The target is 4-oxalocrotonate tautomerase from Hyphomonadaceae.

Target sequence: MPIVNFHLVEGQQTDASIKQLLIEAGEMYLDVFYPDQEPRPVARLRAFATMIKPEHFATAGVFMDEGGEHAPYFTFLALAGRPPEQHAALIKGFTDLLVKHVSCEAKMVRGMAVPIEPDLWGIGGRTASDIRKAEIEARSGT

Starting nanobody, numbered sequentially along its chain: EVQLVESGGGLVQAGGSLRLSCVASGIILRNRLNAWYRQPPGNERDWVATIVRRWIFYADSVKGRFTVSRDNAKNTLYLQMNSLEPEDTATYYCWDSKDNIWGQGTLVTVSS

Co-folded model of the target and the binder:
Amino acid sequence: MPIVNFHLVEGQQTDASIKQLLIEAGEMYLDVFYPDQEPRPVARLRAFATMIKPEHFATAGVFMDEGGEHAPYFTFLALAGRPPEQHAALIKGFTDLLVKHVSCEAKMVRGMAVPIEPDLWGIGGRTASDIRKAEIEARSGT
Amino acid sequence: EVQLVESGGGLVQAGGSLRLSCVASGIILRNRLNAWYRQPPGNERDWVATIVRRWIFYADSVKGRFTVSRDNAKNTLYLQMNSLEPEDTATYYCWDSKDNIWGQGTLVTVSS
């Protein structure tokens, strides 16, 4: 489930800094959501940036090619029922990583923990509720 | 029984420093999401800092002045508070997310 997407404006950062943002965000995401699990479920991680042309991004009604302020936006998925403190840590942490690697001010950043019901989340063509049910049955069947 | 016990609070002059300790028993703090909160007199409890694995996050009001650390051998969470201001006057609490356990608090008073 660890899926994070950063919406960034072209020209505000280098490809190298985008890669560092995504690497550190992925590590932080796994550490916050799975602090006790070894190995952490790295195969589940997706971290990516959605790049937006300056002419297609307006902050407070001012386009980026006309002097608008860079205001990155991010989303990350969380199955319903996670502790709110994990969401708060990632909201803070992804904001800090954006300020570290991207030209922006923390006050301009917006981010959302997207709550996902297990019946609505597909993994390899199956719902997360179906996969959880099978995992619970396998553990209880011993 | 799970307990978190804070210590190290006291009276300090503005510009001074204090180090708070939070000793855990009945749980192992290693890797966990732990936090410091504070409650100023007559006000709501405010978030101060969070540690989870190697990641540490700070409220803007304390960033650069406060440092969180965790000593796994002593099962103890620390808050080093430098450049203290009267606005830092509060009861400071440590918290463990997994078991939702709070300490009893330690009072910090910063005089001008």

The structures here are computed rather than measured, so read every effect on binding as a prediction.

## Mutant 1: R54H/W55M

R54H/W55M, in the binder's CDR2 loop, ranks far worse than the starting design, which remains the baseline. Originally, R54 forms a salt bridge with target E27, while W55 lies against target E24, E27, M28 and D31 and hydrogen-bonds to D31. The mutant cannot be placed reliably, but a mostly neutral histidine and a slender methionine are probably poor substitutes for that charge and broad ring.

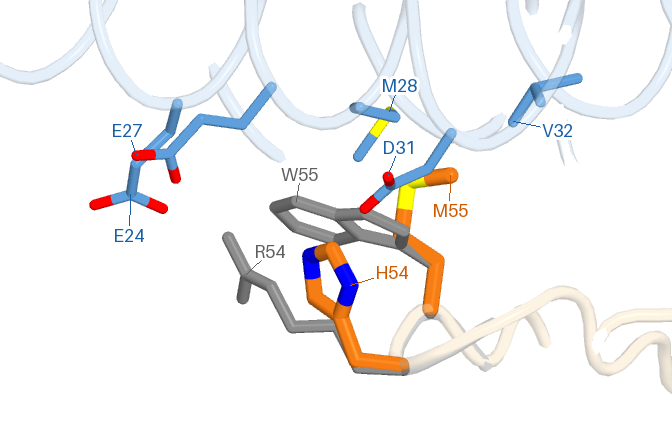
R54H/W55M overlaid on the starting pose near target E24, E27, M28 and D31, with old side chains gray, new ones orange and target residues blue. Here and below, any dashes link polar atoms that lie close in one sampled model; the text goes by what most predictions agree on, which may be fewer bonds.

## Mutant 2: S97Q

With S97Q in CDR3, the modelled interface improves. Serine only grazes target P83 and E85, whereas glutamine rests against P83, suggesting that the longer side chain closes a gap. Binder V52 also gains contact with target P35. This mutant becomes the baseline.

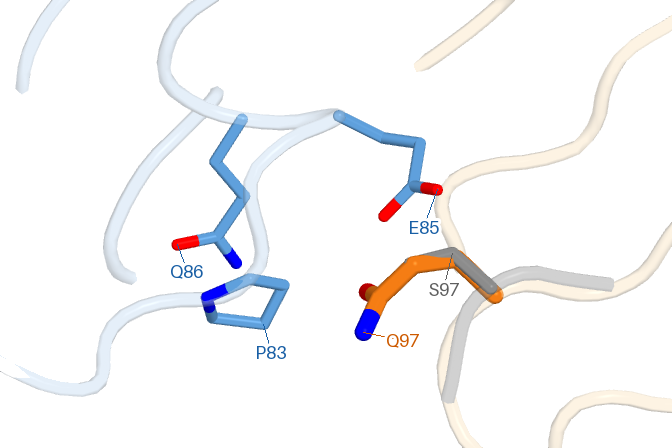
S97Q beside target P83, E85 and Q86.

## Mutant 3: R32S/F57L

R32S/F57L raises predicted affinity, and both mutations carry forward. In CDR1, R32 has no lasting contact, and its replacement just brushes target P35. In CDR2, leucine keeps the phenylalanine's contacts with target A89, K92 and G93 but gives up M28.

Elsewhere, binder Q97 gains a hydrogen bond to target Q86, which may help. Against that, binder L33 and V52 lose contact with target Q86 and P35 respectively, and binder R54 approaches the similarly charged target R40. These mixed changes do not clearly explain the gain or assign it to either mutation.

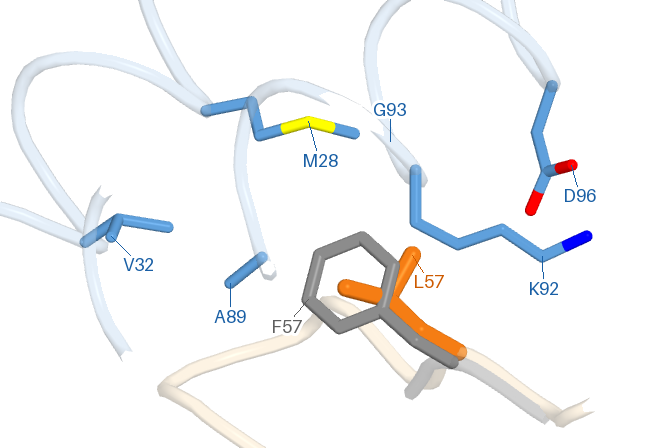
F57L among target M28, A89, K92 and G93.

## Mutant 4: N31T/L33F

The predicted effect of N31T/L33F, both in CDR1, is positive. Threonine sits against target D36 much as asparagine does. At position 33, leucine only skims the surface, while phenylalanine packs against target V32, E85, Q86 and A89. Binder V52 also recovers its contact with target P35.

The larger ring plausibly fills space between these helical parts of the target, although the threonine may contribute too. Both mutations join the baseline.

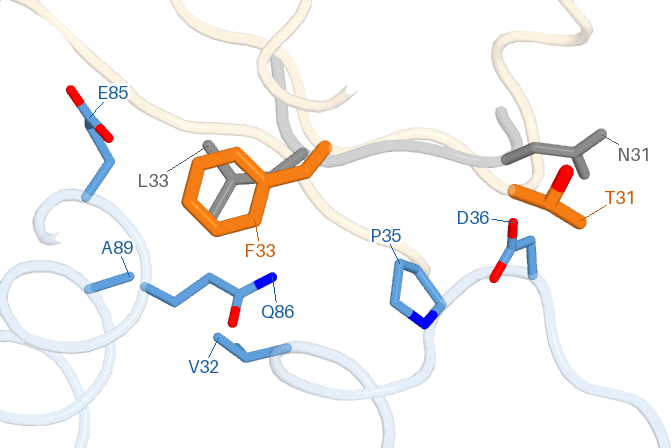
N31T/L33F with target V32, D36, E85, Q86 and A89.

## Mutant 5: F33L/W55Y

Predicted affinity falls sharply with F33L/W55Y, so the baseline stays. No dependable pose emerges. Leucine removes the ring that meets target V32 and the helix around Q86, while tyrosine shrinks the ring lying along target E24 to D31 and changes its hydrogen-bonding geometry. Earlier designs dock with L33, which hints that simply being aromatic is not enough at position 55.

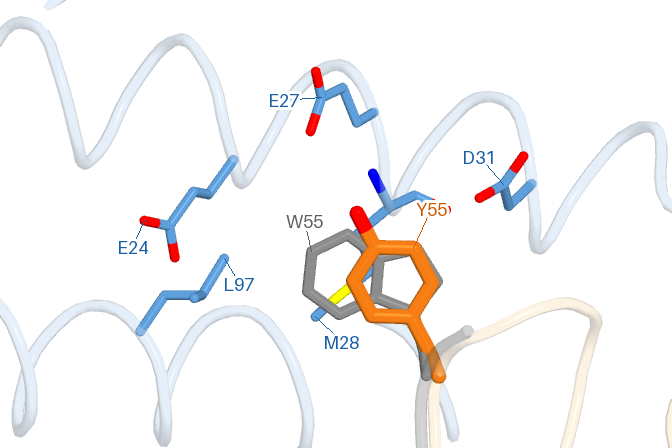
W55Y next to target E24, E27, M28 and D31.

## Mutant 6: R54G

R54G ranks worse than the baseline and is dropped. Arginine pairs with the acidic target E27, and glycine makes no sustained contact. As a single mutation, this shows that the arginine contributes, probably through its salt bridge, though glycine may also loosen CDR2.

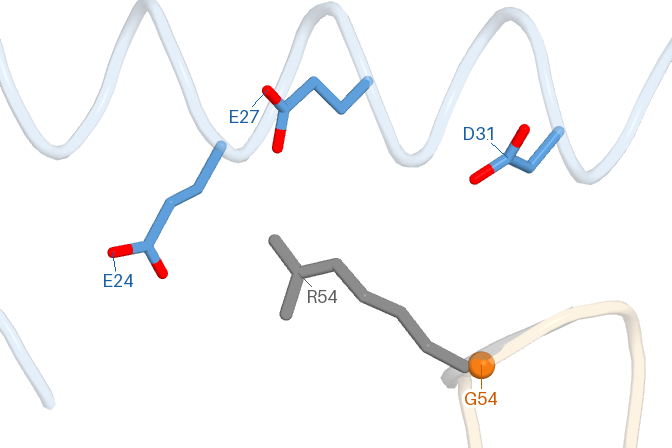
R54G facing target E24, E27 and D31.

## Mutant 7: F33L/R54Y

With F33L/R54Y, the modelled interface deteriorates badly, and neither mutation is kept. The close packing of F33 gives way to glancing contacts with target V32 and A89. Tyrosine trades the salt bridge to target E27 for hydrogen bonds to E27 and R40. Those bonds, and a new salt bridge from binder R53 to target D31, apparently cannot make up for the lost packing and charge.

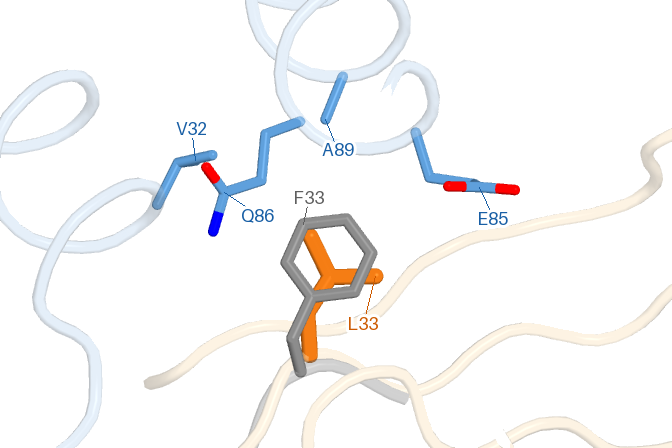
F33L against target V32, E85, Q86 and A89.

## Mutant 8: F33V/K98E

F33V/K98E has a strongly negative predicted effect and is set aside. Its binding position is uncertain, so the explanation rests on the old contacts. Valine is probably too short to span target V32 and the helix around Q86. In CDR3, K98 forms a salt bridge with target D36, which a glutamate would be expected to repel.

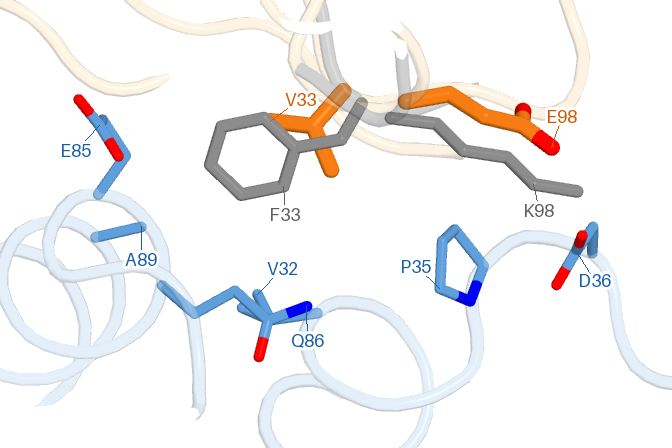
F33V/K98E with target V32, D36, E85 and Q86.

## Mutant 9: F33V/Q97H

Predicted affinity is much lower for F33V/Q97H, leaving the baseline unchanged. Both new side chains settle against target P35. In exchange, position 33 loses its packing with target V32, E85, Q86 and A89, and position 97 loses target P83 and the hydrogen bond to Q86. Gathering around one loop proline seems a poor trade for that wider grip.

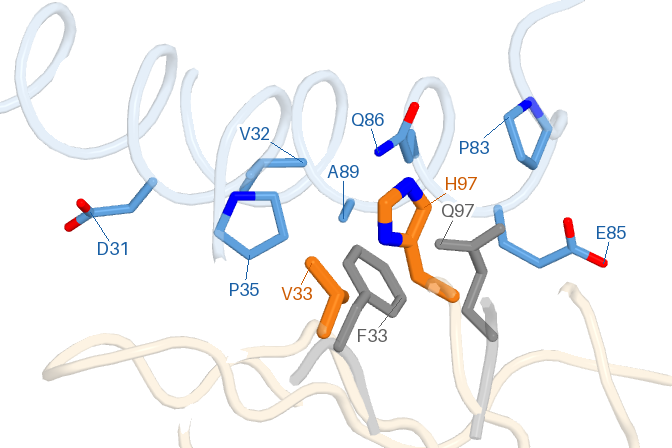
F33V/Q97H near target V32, P35, P83 and Q86.

## Mutant 10: L57F/W95Y

L57F/W95Y lowers predicted affinity and does not carry forward. The restored phenylalanine adds target M28, V32 and G93 to leucine's contacts with A89 and K92. In CDR3, tyrosine keeps the tryptophan's contact with target E85 and adds a hydrogen bond to it.

The cost may lie elsewhere. Binder T31 gains a hydrogen bond to the backbone of target P35 but leaves D36, and the salt bridges from binder K63 and K98 to target D96 and D36 disappear. More contact at the mutated sites need not improve the whole interface.

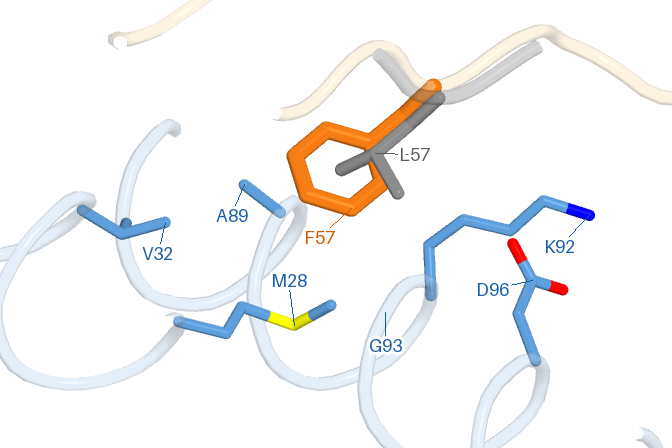
L57F among target M28, V32, A89, K92 and G93.

## Mutant 11: W95G

W95G ranks far worse and is discarded. Tryptophan leans on target E85, while glycine has no side chain to reach it. Binder Q97 now meets E85 but loses target P83 and its hydrogen bond to Q86, and binder L57 loses target K92. The large ring may therefore help position its neighbours as well as making its own contact.

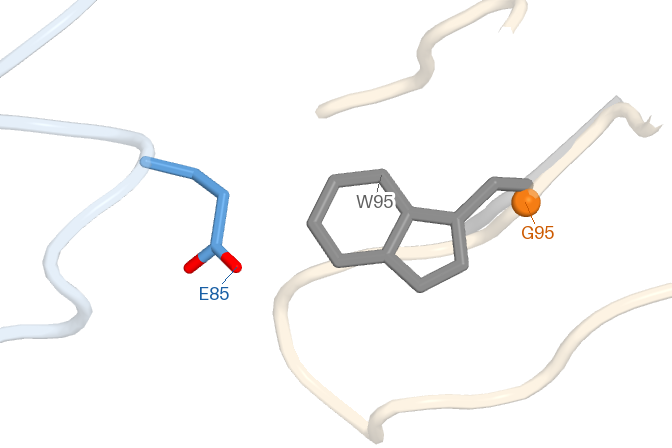
W95G beside target E85.

## Mutant 12: F33Y/V52L

F33Y/V52L makes predicted affinity fall steeply, and the baseline holds. There, F33 and the CDR2 residue V52 both touch target V32, with V52 also meeting target P35. The mutant has no trustworthy pose. An added hydroxyl and a longer aliphatic side chain could crowd this shared patch, but their effects cannot be separated.

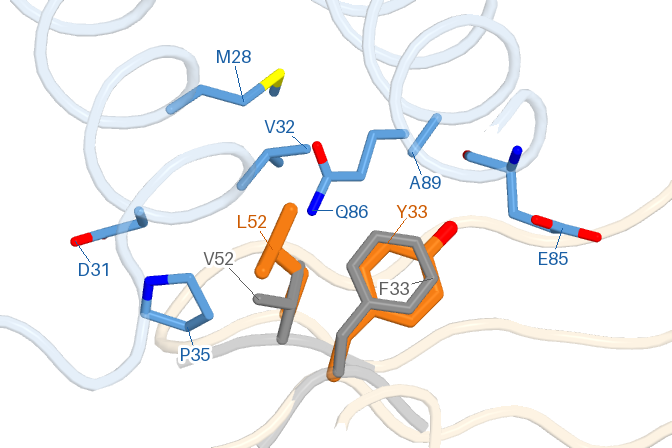
F33Y/V52L overlaid on the baseline pose near target V32, P35, E85 and Q86.

## Mutant 13: R53K/Q97W

For R53K/Q97W, the predicted effect is negative, and neither mutation stays. In CDR2, R53 lies against target D31 and P35, hydrogen-bonds to the P35 backbone and forms a salt bridge with E38. Lysine keeps the packing but switches its polar partners to target D31 and the Q37 backbone.

Tryptophan at 97 covers target P35 and Q86, giving up P83 and the Q86 hydrogen bond. The salt bridge from binder K63 to target D96 also goes. The original polar network seems to fit better, though either mutation could be responsible.

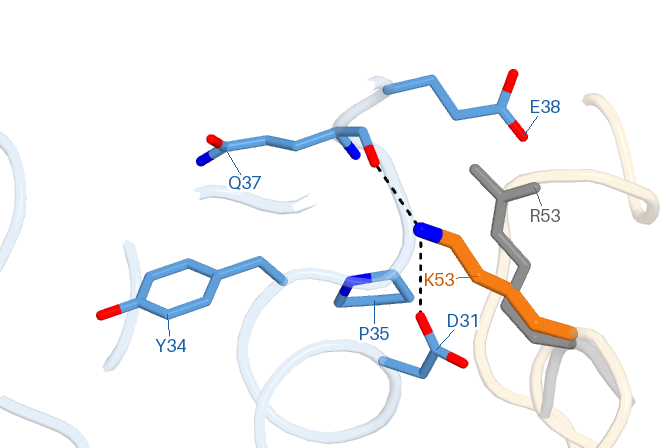
R53K with target D31, P35, Q37 and E38.

## Mutant 14: V52L/Y58W

The CDR2 pair V52L/Y58W ranks far worse, so the baseline remains. Either ring at 58 makes only faint contact with target K92. Leucine at 52 keeps target V32 but swaps P35 for D31, while binder T31, F33 and R53 lose their packing with target D36, V32 and P35 respectively. This suggests that extra bulk at 52 disturbs its neighbours, although Y58W may share the blame.

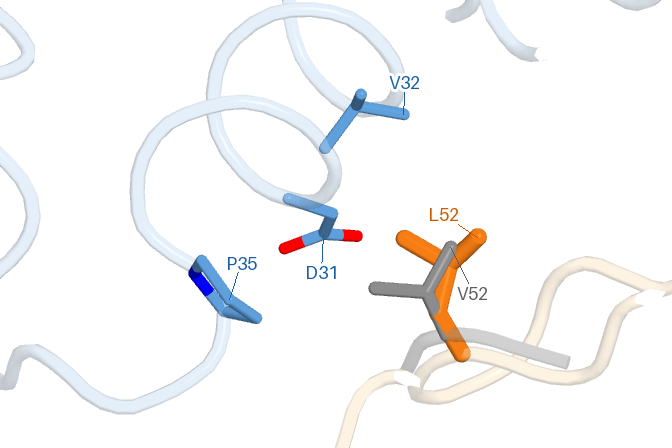
V52L next to target D31, V32 and P35.

## Mutant 15: L57K/Q97N

With L57K/Q97N, predicted affinity is far lower, and the pair is dropped. The mutant does not settle into a reliable pose. Lysine would put a positive charge where leucine rests against target A89 and the already positive K92. Asparagine is shorter than glutamine and may struggle to reach target P83 and Q86.

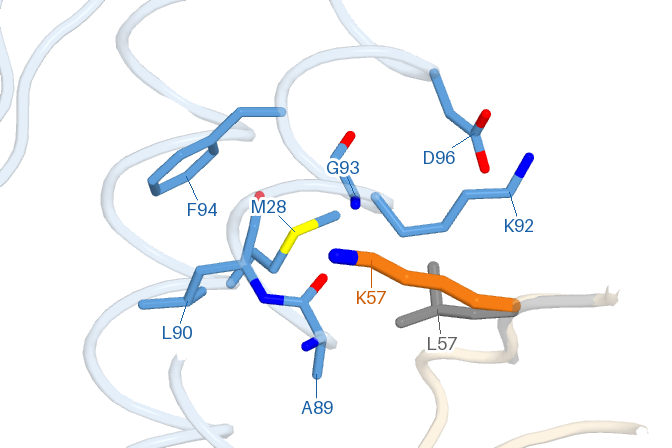
L57K overlaid on the baseline pose near target A89, K92, G93 and D96.

## Mutant 16: F33W/L57A

The modelled interface deteriorates severely with F33W/L57A, which is not retained. The new contacts are too uncertain to interpret. Tryptophan may overfill the space between target V32 and the helix around Q86, while alanine probably falls short of leucine's contacts with target A89 and K92.

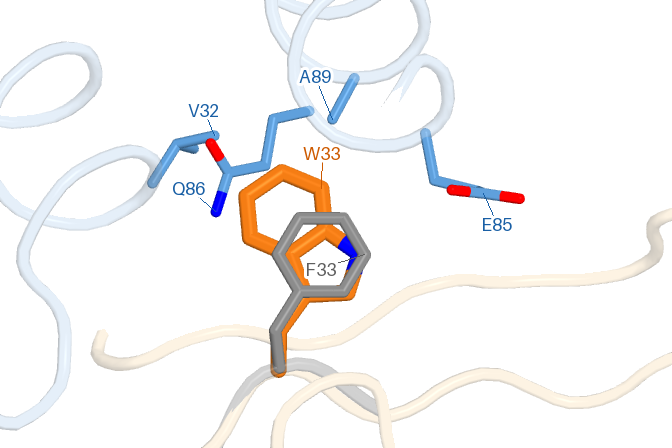
F33W overlaid on the baseline pose beside target V32, E85, Q86 and A89.

## Mutant 17: F33W/W55E

F33W/W55E has a large negative predicted effect, and the baseline stands. Again no convincing pose appears. Besides possible crowding at binder position 33, glutamate replaces a broad ring with a negative charge beside target E24, E27 and D31. Lost packing and repulsion are both plausible causes.

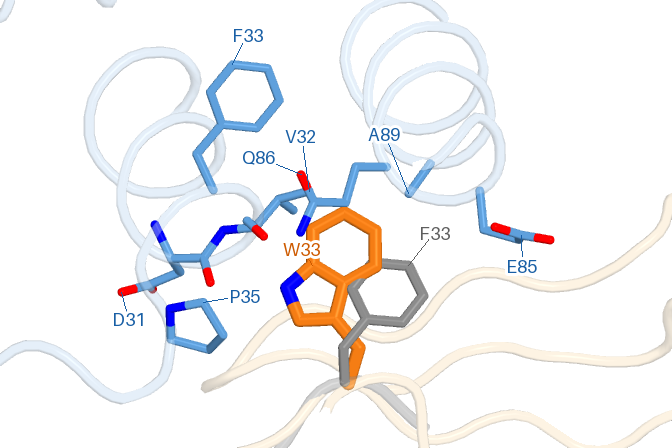
F33W overlaid on the baseline pose among target D31, V32, P35, E85, Q86 and A89.

## Mutant 18: F33V

F33V alone ranks far worse and is not kept. Valine touches target P35 in place of the ring's contacts with V32, E85, Q86 and A89. Binder V52 and L57 also lose target P35 and K92 respectively, and new contacts from binder W47 and R53 do not compensate. This isolates the importance of position 33 and suggests that valine could explain much of the decline in mutants 8 and 9.

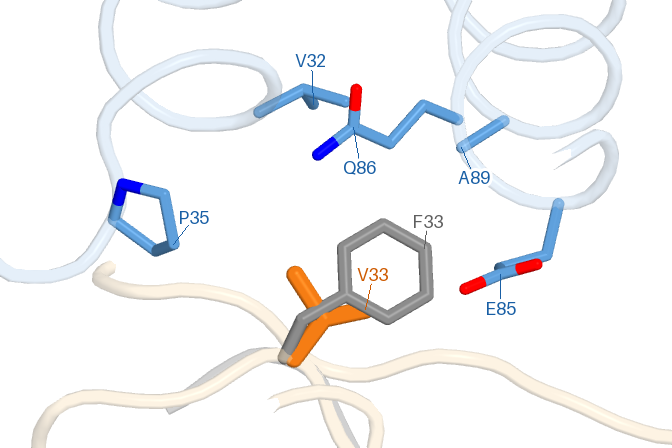
F33V with target V32, P35, E85, Q86 and A89.

## What this target wants

The best design is mutant 4, carrying N31T/R32S/L33F/F57L/S97Q. It ranks far better than the start, and its interface is modelled with confidence.

Final sequence: EVQLVESGGGLVQAGGSLRLSCVASGIILRTSFNAWYRQPPGNERDWVATIVRRWILYADSVKGRFTVSRDNAKNTLYLQMNSLEPEDTATYYCWDQKDNIWGQGTLVTVSS

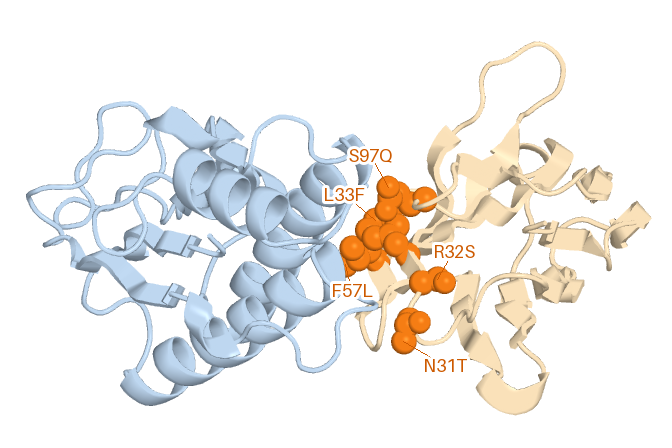
The whole final complex, with the target pale blue, the binder pale orange and side chains that differ from the start as orange spheres.

The predictions favor aromatic packing against the target's helices. The clearest cases are binder F33, spanning target V32 and the helix around Q86, and binder W95 against target E85. Binder W55 along target E24 to D31, a compact V52 and a hydrophobic L57 also appear to suit their sites, though that evidence comes from paired mutations.

Around this core, the predictions favor long polar side chains and complementary charges. Single mutations support binder Q97 reaching target P83 and Q86, and binder R54 pairing with target E27. Binder R53 and K98 meet target E38 and D36, while framework D60 and K63 pair with target K92 and D96.

The models argue against valine at binder position 33 and glycine at 54 or 95. With less certainty about individual causes, they also disfavor other replacements for F33 or W55, extra bulk at 52, and like charges brought together by E55, K57 or E98. A new contact is best judged alongside the ones it displaces.